Designing a Minibinder Against a GNAT Acetyltransferase from Flavobacterium

The target is a GNAT family acetyltransferase from Flavobacterium, possibly one domain of a larger protein. Enzymes of this family typically move an acetyl group from acetyl-CoA to a substrate.

Target sequence: MITIEEARTEHVQPIVKLWKALMDIHKEMDAEFFKDTDFWVEEYETTISETIELAFSDRKVFVALENEVVVGYATIYIERFAMVLYNSDPLFVIGDMMIEEQFRKQGIGELFIAEAKKMAKEFSVKKLMLHVFAKNQIAYQYFKQHGFEDMMCQMMMQVE

The binder is a 91-residue minibinder.

Starting design: GATLEEADDENDTENIKTLILTIGSYYVKAILVRDGDKGSFVDAKLYRKGSDEPLAEKDMYVDVNPDDYEELMDLLKIDLMALYARAFSPY

This is the structural model for those sequences.
Amino acid sequence: MITIEEARTEHVQPIVKLWKALMDIHKEMDAEFFKDTDFWVEEYETTISETIELAFSDRKVFVALENEVVVGYATIYIERFAMVLYNSDPLFVIGDMMIEEQFRKQGIGELFIAEAKKMAKEFSVKKLMLHVFAKNQIAYQYFKQHGFEDMMCQMMMQVE
Amino acid sequence: GATLEEADDENDTENIKTLILTIGSYYVKAILVRDGDKGSFVDAKLYRKGSDEPLAEKDMYVDVNPDDYEELMDLLKIDLMALYARAFSPY
Repeated sequence: MITIEEARTEHVQPIVKLWKALMDIHKEMDAEFFKDTDFWVEEYETTISETIELAFSDRKVFVALENEVVVGYATIYIERFAMVLYNSDPLFVIGDMMIEEQFRKQGIGELFIAEAKKMAKEFSVKKLMLHVFAKNQIAYQYFKQHGFEDMMCQMMMQVE
Repeated sequence: GATLEEADDENDTENIKTLILTIGSYYVKAILVRDGDKGSFVDAKLYRKGSDEPLAEKDMYVDVNPDDYEELMDLLKIDLMALYARAFSPY
């Protein structure tokens, strides 16, 4: 049985491993754009550990557990578009979402989205947002199928 | 948790203020430049305590009258925490 829980200190190491896997997936998509993460592993461990320990109400780390084993994680936090020309109403972001390959397509992503919706409702926030790289077509199609719509596309061109 | 406080800085003026958001082992240094009664332009940098190299930085705009101090601090805390939240995300 898969459960979703707020992460605890004992979950930090499994989350760090999933974070490395998430970064490796992105580096495979564009090795020039994404740098190696090995140098930053300890810094990430500190940031995620302190996020969990400080227990913010509007910035949470969730884990998916199968028999007490972490098989996925997601970060969910409040943001605003702090820009002159954009609407600045608060919204919730699903920052990271990473699920062990053998546990994908079992509804775990929907459970994380449900936690994000629950947080949004608690704070009377009307929108969820995420970023997905265009080359990550599996994730892109997944989120489209679950109610997300394109907002903005960032495009690049090689010049000579 | 996280605490947002004014910091005395020798470069502060009537229209320029420095604030520090402290988050455990980290802090965000924000320099606010007042845009009349409309808002503030913000230069924000994330640091690990004890390091002089920023981990992330961002220019932003906080769209509340700076004289509405309680609301300014509430919104600014959300916006500055984004640097901390995103520092090691692929986005």

Every structure and binding effect described here is computed, not measured.

In the starting model, the binder touches the target in three zones. Near the binder's N-terminal half, Ser25, Tyr26 and Arg48 meet a target helix carrying Glu43, Thr46, Thr47 and Glu50. In the middle, Tyr61, Asp63 and one face of the binder's helix, including Asp79, Met81 and Arg86, lie along target strands and a loop, near Arg59, Glu79, Arg80 and Ala82. At the C-terminal end, a loop places Phe88, Pro90 and Tyr91 against target residues such as Trp19, Leu22, His26 and Phe133. Each mutant below is compared with the template, the best design so far.

1. Q: What happens when p.Arg86Phe, at the end of the binder's helix, is combined with p.Phe88Trp, in the loop just after it?
A: Predicted binding is far weaker, so the starting design remains the template. There, Arg86 forms a salt bridge with target Glu79, while Phe88 packs among Trp19, Trp40, Glu43, Tyr44 and Thr47 and its backbone hydrogen-bonds to Trp19. The model finds no reliable placement for the mutant, so its new contacts can't be read. Losing a positive charge opposite Glu79 may contribute, but the two replacements aren't separated.

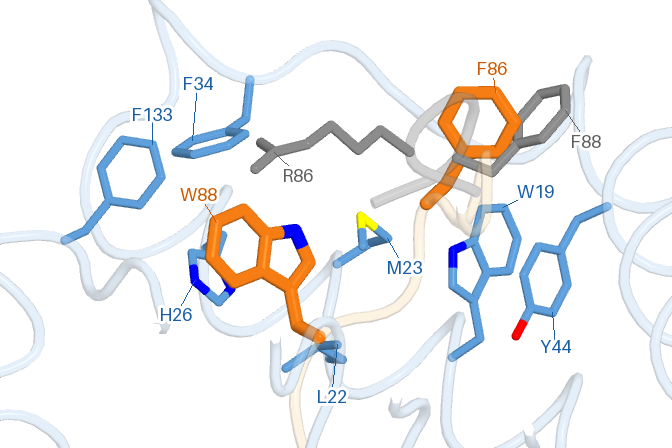
Binder replacements p.Arg86Phe and p.Phe88Trp, laid onto the earlier design's pose, with the old side chains in gray, the new ones in orange and target residues including Trp19, Tyr44 and Phe133 in blue. The close-ups each come from a single predicted structure, whose polar contacts are dashed; the text counts only contacts that most of the models share.

2. Q: What does p.Tyr91Ile do at the very last residue of the binder?
A: This replacement is expected to help, and the mutant becomes the new template. Tyr91 hydrogen-bonds to target His26 and packs on His131, Val132 and Phe133. Ile91 gives up the hydrogen bond, keeps the packing and adds Phe34. Nearby, binder Arg86 now also reaches Tyr77 and His131. A greasy side chain probably suits this largely nonpolar patch better than a polar hydroxyl.

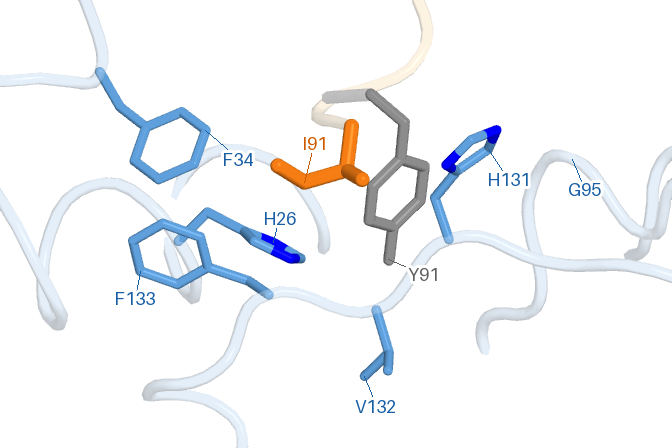
Binder replacement p.Tyr91Ile beside target His26, Phe34, Val132 and Phe133.

3. Q: How does the template respond to p.Tyr26Glu, on a strand, together with p.Asp79Glu, on the helix?
A: Computed binding goes down sharply, and the template stays. Tyr26 hydrogen-bonds to target Glu43 and Thr47 and packs on that same stretch of helix; Asp79 forms a salt bridge with Arg80 and packs on Ala82. The mutant has no dependable modelled pose. One plausible problem is that Glu26 would put a negative charge near Glu43, though the pair can't show how much each replacement matters.

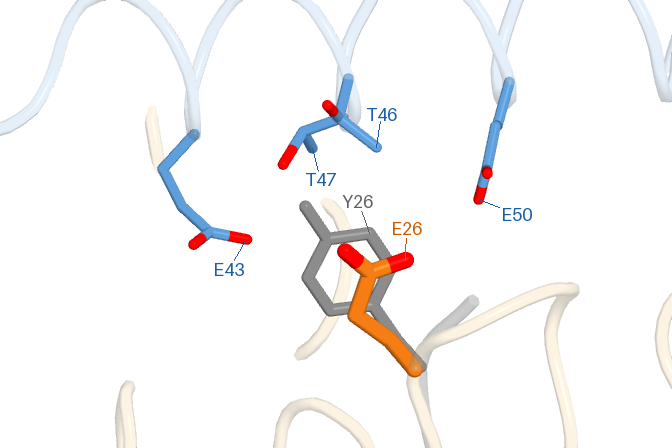
Binder replacement p.Tyr26Glu, laid onto the earlier design's pose, near target Glu43, Thr46, Thr47 and Glu50.

4. Q: What follows from p.Asp63Gln, in a loop, plus p.Met81Phe, on the helix?
A: The pair is expected to hurt badly, and the template is kept. Asp63 had a salt bridge with target Arg80 and a hydrogen bond to Ser88; Gln63 holds no lasting contact. Met81 packed on Phe56 and Arg59, and its backbone hydrogen-bonded to Arg59; Phe81 retains only the packing on Arg59. The loss of these contacts fits the result, but the share of each replacement is unknown.

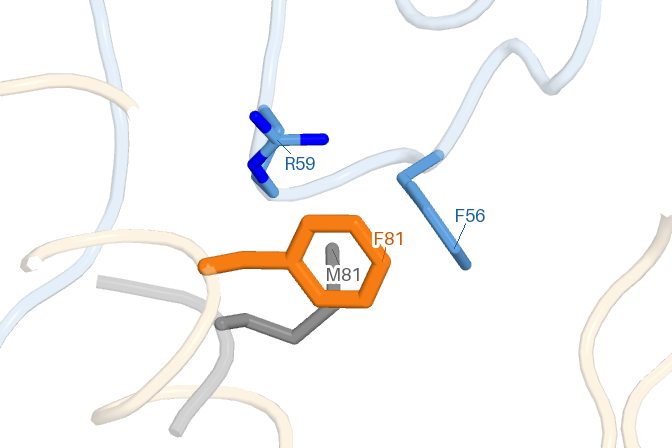
Binder replacement p.Met81Phe near target Phe56 and Arg59.

5. Q: What is the effect of p.Tyr61Lys, on a binder strand?
A: Predicted binding is much weaker, and the template is unchanged. Tyr61 packs on target Met83 and Val84, while its backbone pairs with that of Ala82. The lysine mutant has no trustworthy modelled pose, so the fate of these contacts is unclear. Exchanging an aromatic ring for a flexible charged chain probably costs nonpolar packing here.

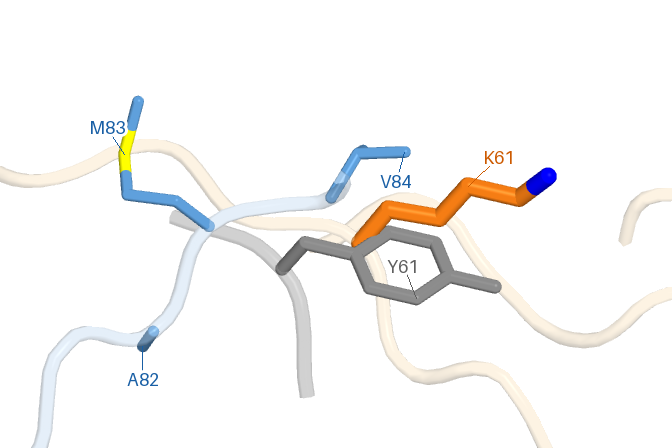
Binder replacement p.Tyr61Lys, laid onto the earlier design's pose, near target Ala82, Met83 and Val84.

6. Q: What do p.Met81Leu and p.Ala85Asp do together, on the same helix?
A: Computed binding goes up, and this mutant becomes the template. Ala85 only packed on target Tyr77; Asp85 keeps that contact and adds a salt bridge with Arg59. Leu81 still packs on Arg59 but loses Phe56 and the backbone hydrogen bond to Arg59. The new pairing of opposite charges is the likeliest source of the gain, although the replacements were not tested apart.

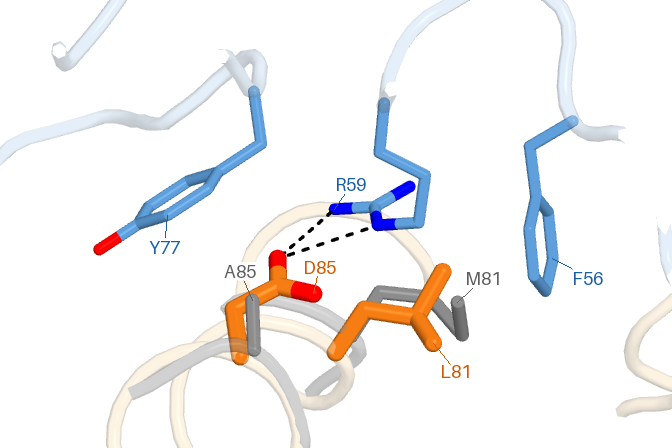
Binder replacements p.Met81Leu and p.Ala85Asp near target Phe56, Arg59 and Tyr77.

7. Q: What changes with p.Gly1Phe, at the first residue, and p.Arg48Lys, on a strand?
A: The mutant is predicted to bind less strongly, so the template holds its place. Lys48 preserves both the salt bridge with target Glu43 and the packing on it. Residue 1 has only marginal contact with the target as glycine or phenylalanine. Binder Tyr26 stops packing on Glu43, but the contacts give no clear reason for the drop.

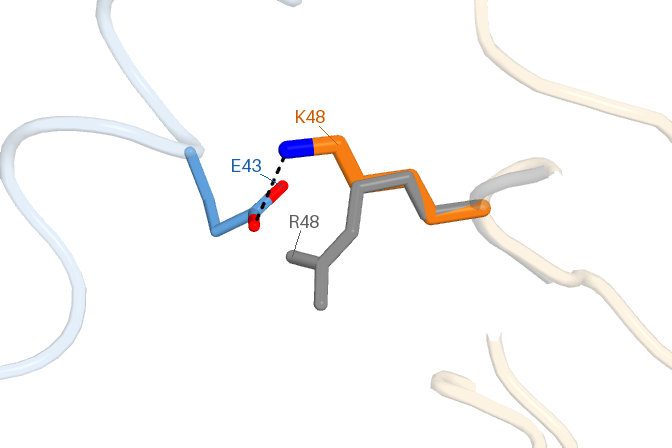
Binder replacement p.Arg48Lys beside target Glu43.

8. Q: Does p.Asp35Tyr, on a strand away from the interface, alter binding?
A: It is expected to hurt, and the template carries on. Neither Asp35 nor Tyr35 has a lasting contact with the target, so the interface doesn't explain the loss. An effect on the binder's own fold is possible, but nothing here tests it.

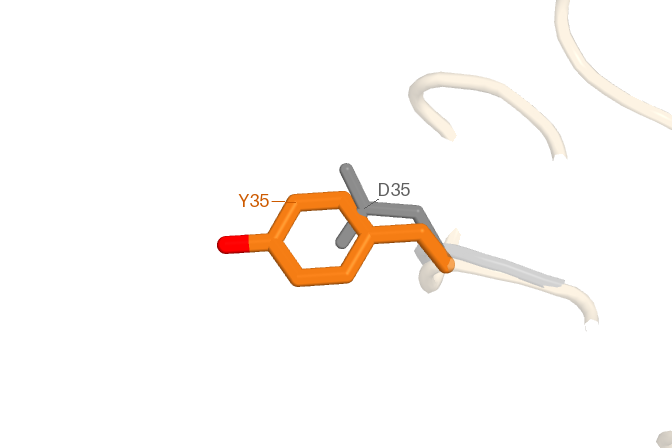
Binder replacement p.Asp35Tyr, with no target residue close enough to be drawn.

9. Q: What happens when p.Asp79Asn and p.Arg86Asp are made together on the helix?
A: Computed binding drops steeply, leaving the template in place. Asp79's salt bridge with target Arg80 disappears, and Asn79 makes only slight contact there. Arg86 had a salt bridge with Glu79 and a hydrogen bond to His131; Asp86 instead hydrogen-bonds to Tyr77 and sits close to Glu79. Two negative charges near each other are a probable penalty, on top of the lost salt bridges.

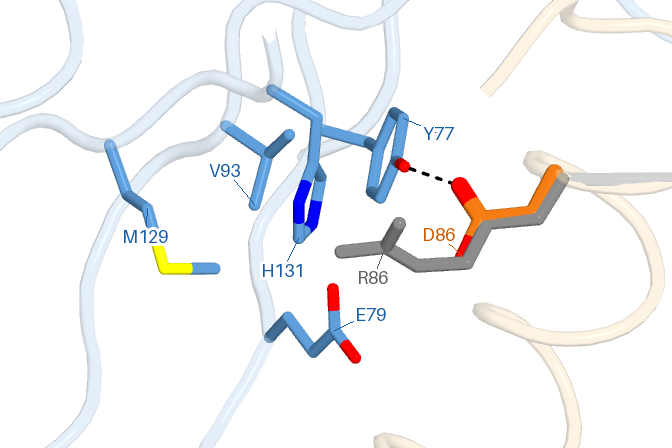
Binder replacement p.Arg86Asp near target Tyr77, Glu79 and His131.

10. Q: And what does p.Arg86Phe do by itself?
A: Predicted binding is again far weaker, and the template survives. Phe86 still packs on target Glu79, but the salt bridge to it and the contacts with His131 are gone. Tested alone, this replacement suggests that the positive charge at position 86 matters: an aromatic ring can cover Glu79 but can't neutralize it.

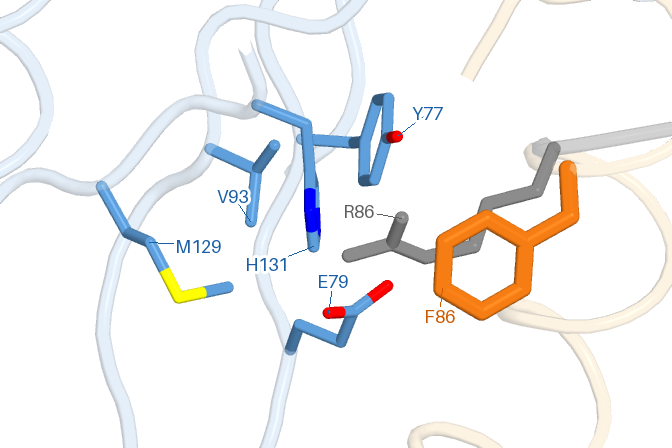
Binder replacement p.Arg86Phe near target Tyr77, Glu79 and His131.

11. Q: How does the template take p.Tyr84Asp, on the helix, with p.Phe88Met, in the C-terminal loop?
A: The combination is expected to hurt severely, and the template stays. Tyr84 packs on target Thr47 and hydrogen-bonds to Thr47 and Thr51; Phe88 is surrounded by Trp19, Trp40, Glu43, Tyr44 and Thr47. No credible pose emerges for the mutant. Removing two aromatic rings at once probably strips away much packing, but the blame can't be divided.

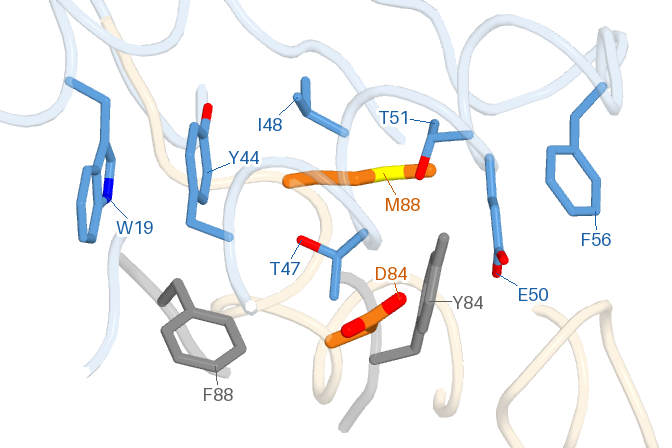
Binder replacements p.Tyr84Asp and p.Phe88Met, laid onto the earlier design's pose, near target Trp19, Tyr44, Thr47 and Thr51.

12. Q: What does p.Pro90Phe do in the C-terminal loop?
A: Computed binding falls a long way, and the template is retained. Pro90 packs on target Leu22, Met23 and His26. Phe90 keeps His26 and gains Phe34 but loses Leu22 and Met23. Farther off, binder Tyr26 loses its hydrogen bonds to Glu43, while Arg48 picks up contacts with Thr46 and Thr47. The larger ring probably doesn't fit where proline sat.

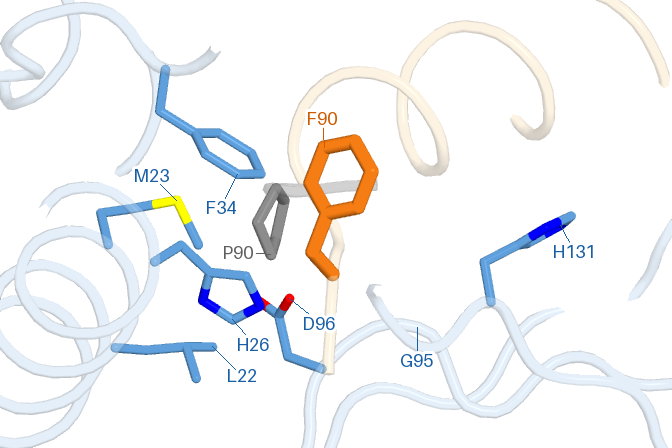
Binder replacement p.Pro90Phe near target Leu22, Met23, His26 and Phe34.

13. Q: What is the result of p.Ser25His, in a loop, combined with p.Met60Ala, on a strand?
A: Predicted binding is much weaker, and the template remains. Yet His25 keeps the hydrogen bonds to target Glu50 and adds packing on it, while residue 60 has only a slight contact with Ala82 before and after. The listed contacts therefore don't explain the loss, nor do they show which replacement causes it.

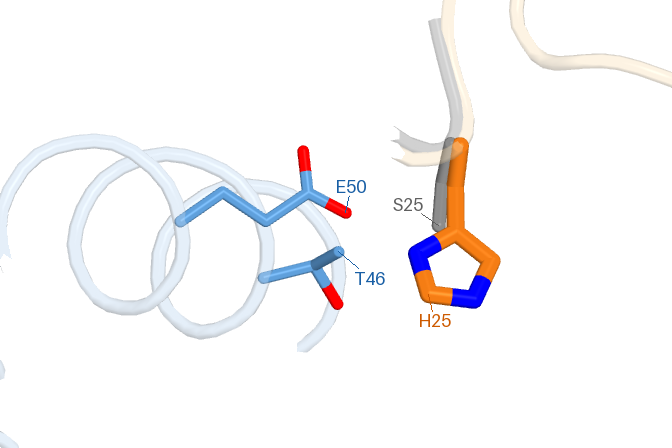
Binder replacement p.Ser25His near target Thr46 and Glu50.

14. Q: What does p.Asp63Lys do, reversing the charge in this loop?
A: Computed binding is about unchanged, so the template is not replaced. Asp63's salt bridge with target Arg80 and hydrogen bond to Ser88 are lost. Lys63 instead hydrogen-bonds to the backbone of Met83, Val84 and Tyr86 and packs on Val84. These new contacts plausibly offset the old ones.

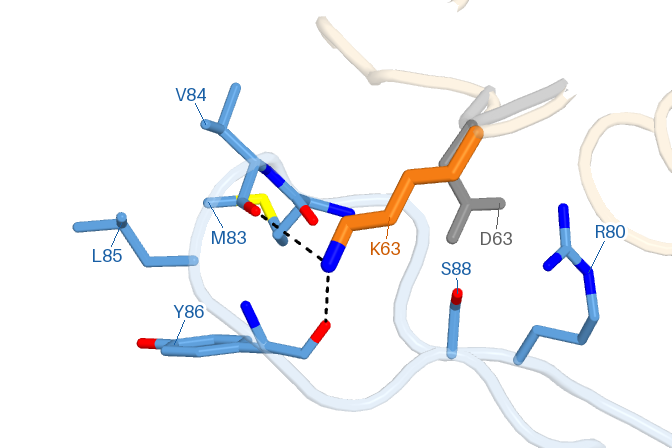
Binder replacement p.Asp63Lys near target Arg80, Met83, Val84, Tyr86 and Ser88.

15. Q: How does p.Asp79Met fare as a single replacement on the helix?
A: It is expected to hurt greatly, and the template stands. Asp79 forms a salt bridge with target Arg80 and packs on Ala82, whereas the methionine mutant yields no pose worth reading. Methionine has no charge with which to answer Arg80, a likely reason for the loss.

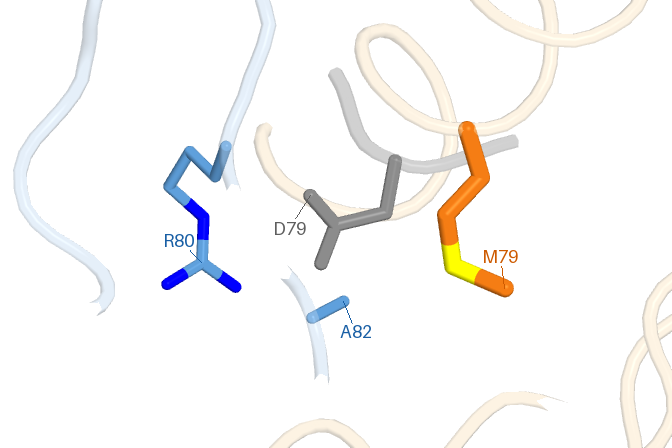
Binder replacement p.Asp79Met, laid onto the earlier design's pose, near target Arg80 and Ala82.

16. Q: What do p.Thr13Ser, in a loop, and p.Leu81Met, on the helix, do together?
A: Predicted binding is stronger, and the mutant becomes the template. Met81 packs on both target Phe56 and Arg59, where Leu81 reached only Arg59. Position 13 has no lasting contact with the target in either form. The regained nonpolar contact with Phe56 may help, but the contribution of Ser13 is not isolated.

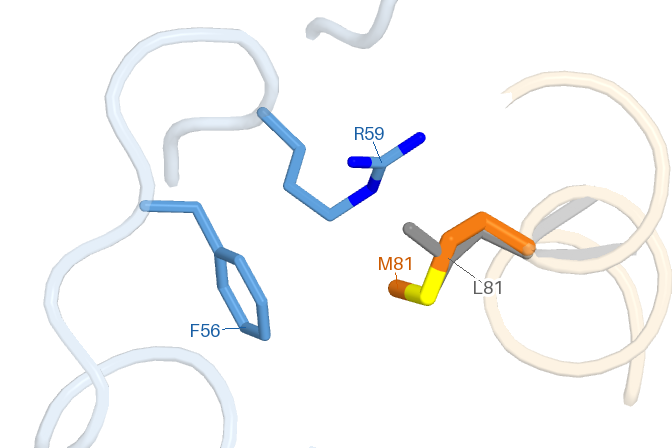
Binder replacement p.Leu81Met near target Phe56 and Arg59.

This last mutant is the best design overall, with much stronger computed binding than the start. It differs from the starting design by p.Thr13Ser, p.Ala85Asp and p.Tyr91Ile; position 81 is methionine once more.

Final design: GATLEEADDENDSENIKTLILTIGSYYVKAILVRDGDKGSFVDAKLYRKGSDEPLAEKDMYVDVNPDDYEELMDLLKIDLMALYDRAFSPI

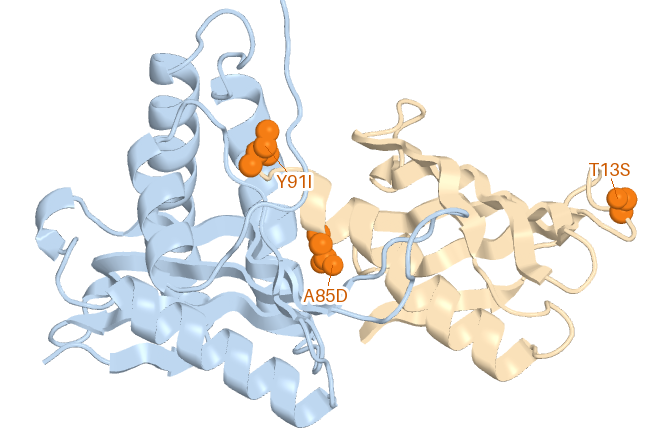
The whole final complex, with the target in pale blue, the binder in pale orange and the side chains that differ from the start as orange spheres.

What this target wants from a binder

The predictions favor matching charges along the middle of the interface. Position 86 wants a positive side chain facing target Glu79: phenylalanine fails there even alone, and aspartate fails alongside a second replacement. Position 79 wants aspartate facing Arg80. Methionine alone is predicted to be much worse, and glutamate and asparagine also appear in poor mutants, though only in pairs. Aspartate at 85 looks useful for reaching Arg59, but was tested only with a change at 81. Position 63 is more forgiving, since aspartate and lysine score alike through different contacts.

Aromatic and nonpolar side chains carry much of the rest. Tyr61 is best kept over lysine, and Pro90 over phenylalanine. Isoleucine is favored over tyrosine at 91, beside His131 and Phe133. Tyr26, Tyr84 and Phe88 sit in rich contact networks and look worth keeping, although their replacements were tested only in pairs. Methionine at 81 can touch both Phe56 and Arg59, and sits in the best design.

The things to avoid are negative charge near Glu43 or Glu79, loss of the partners for Glu79 and Arg80, and bulk in place of Pro90. Contacts are not the whole story, though: p.Asp35Tyr is predicted to weaken binding without touching the target at all.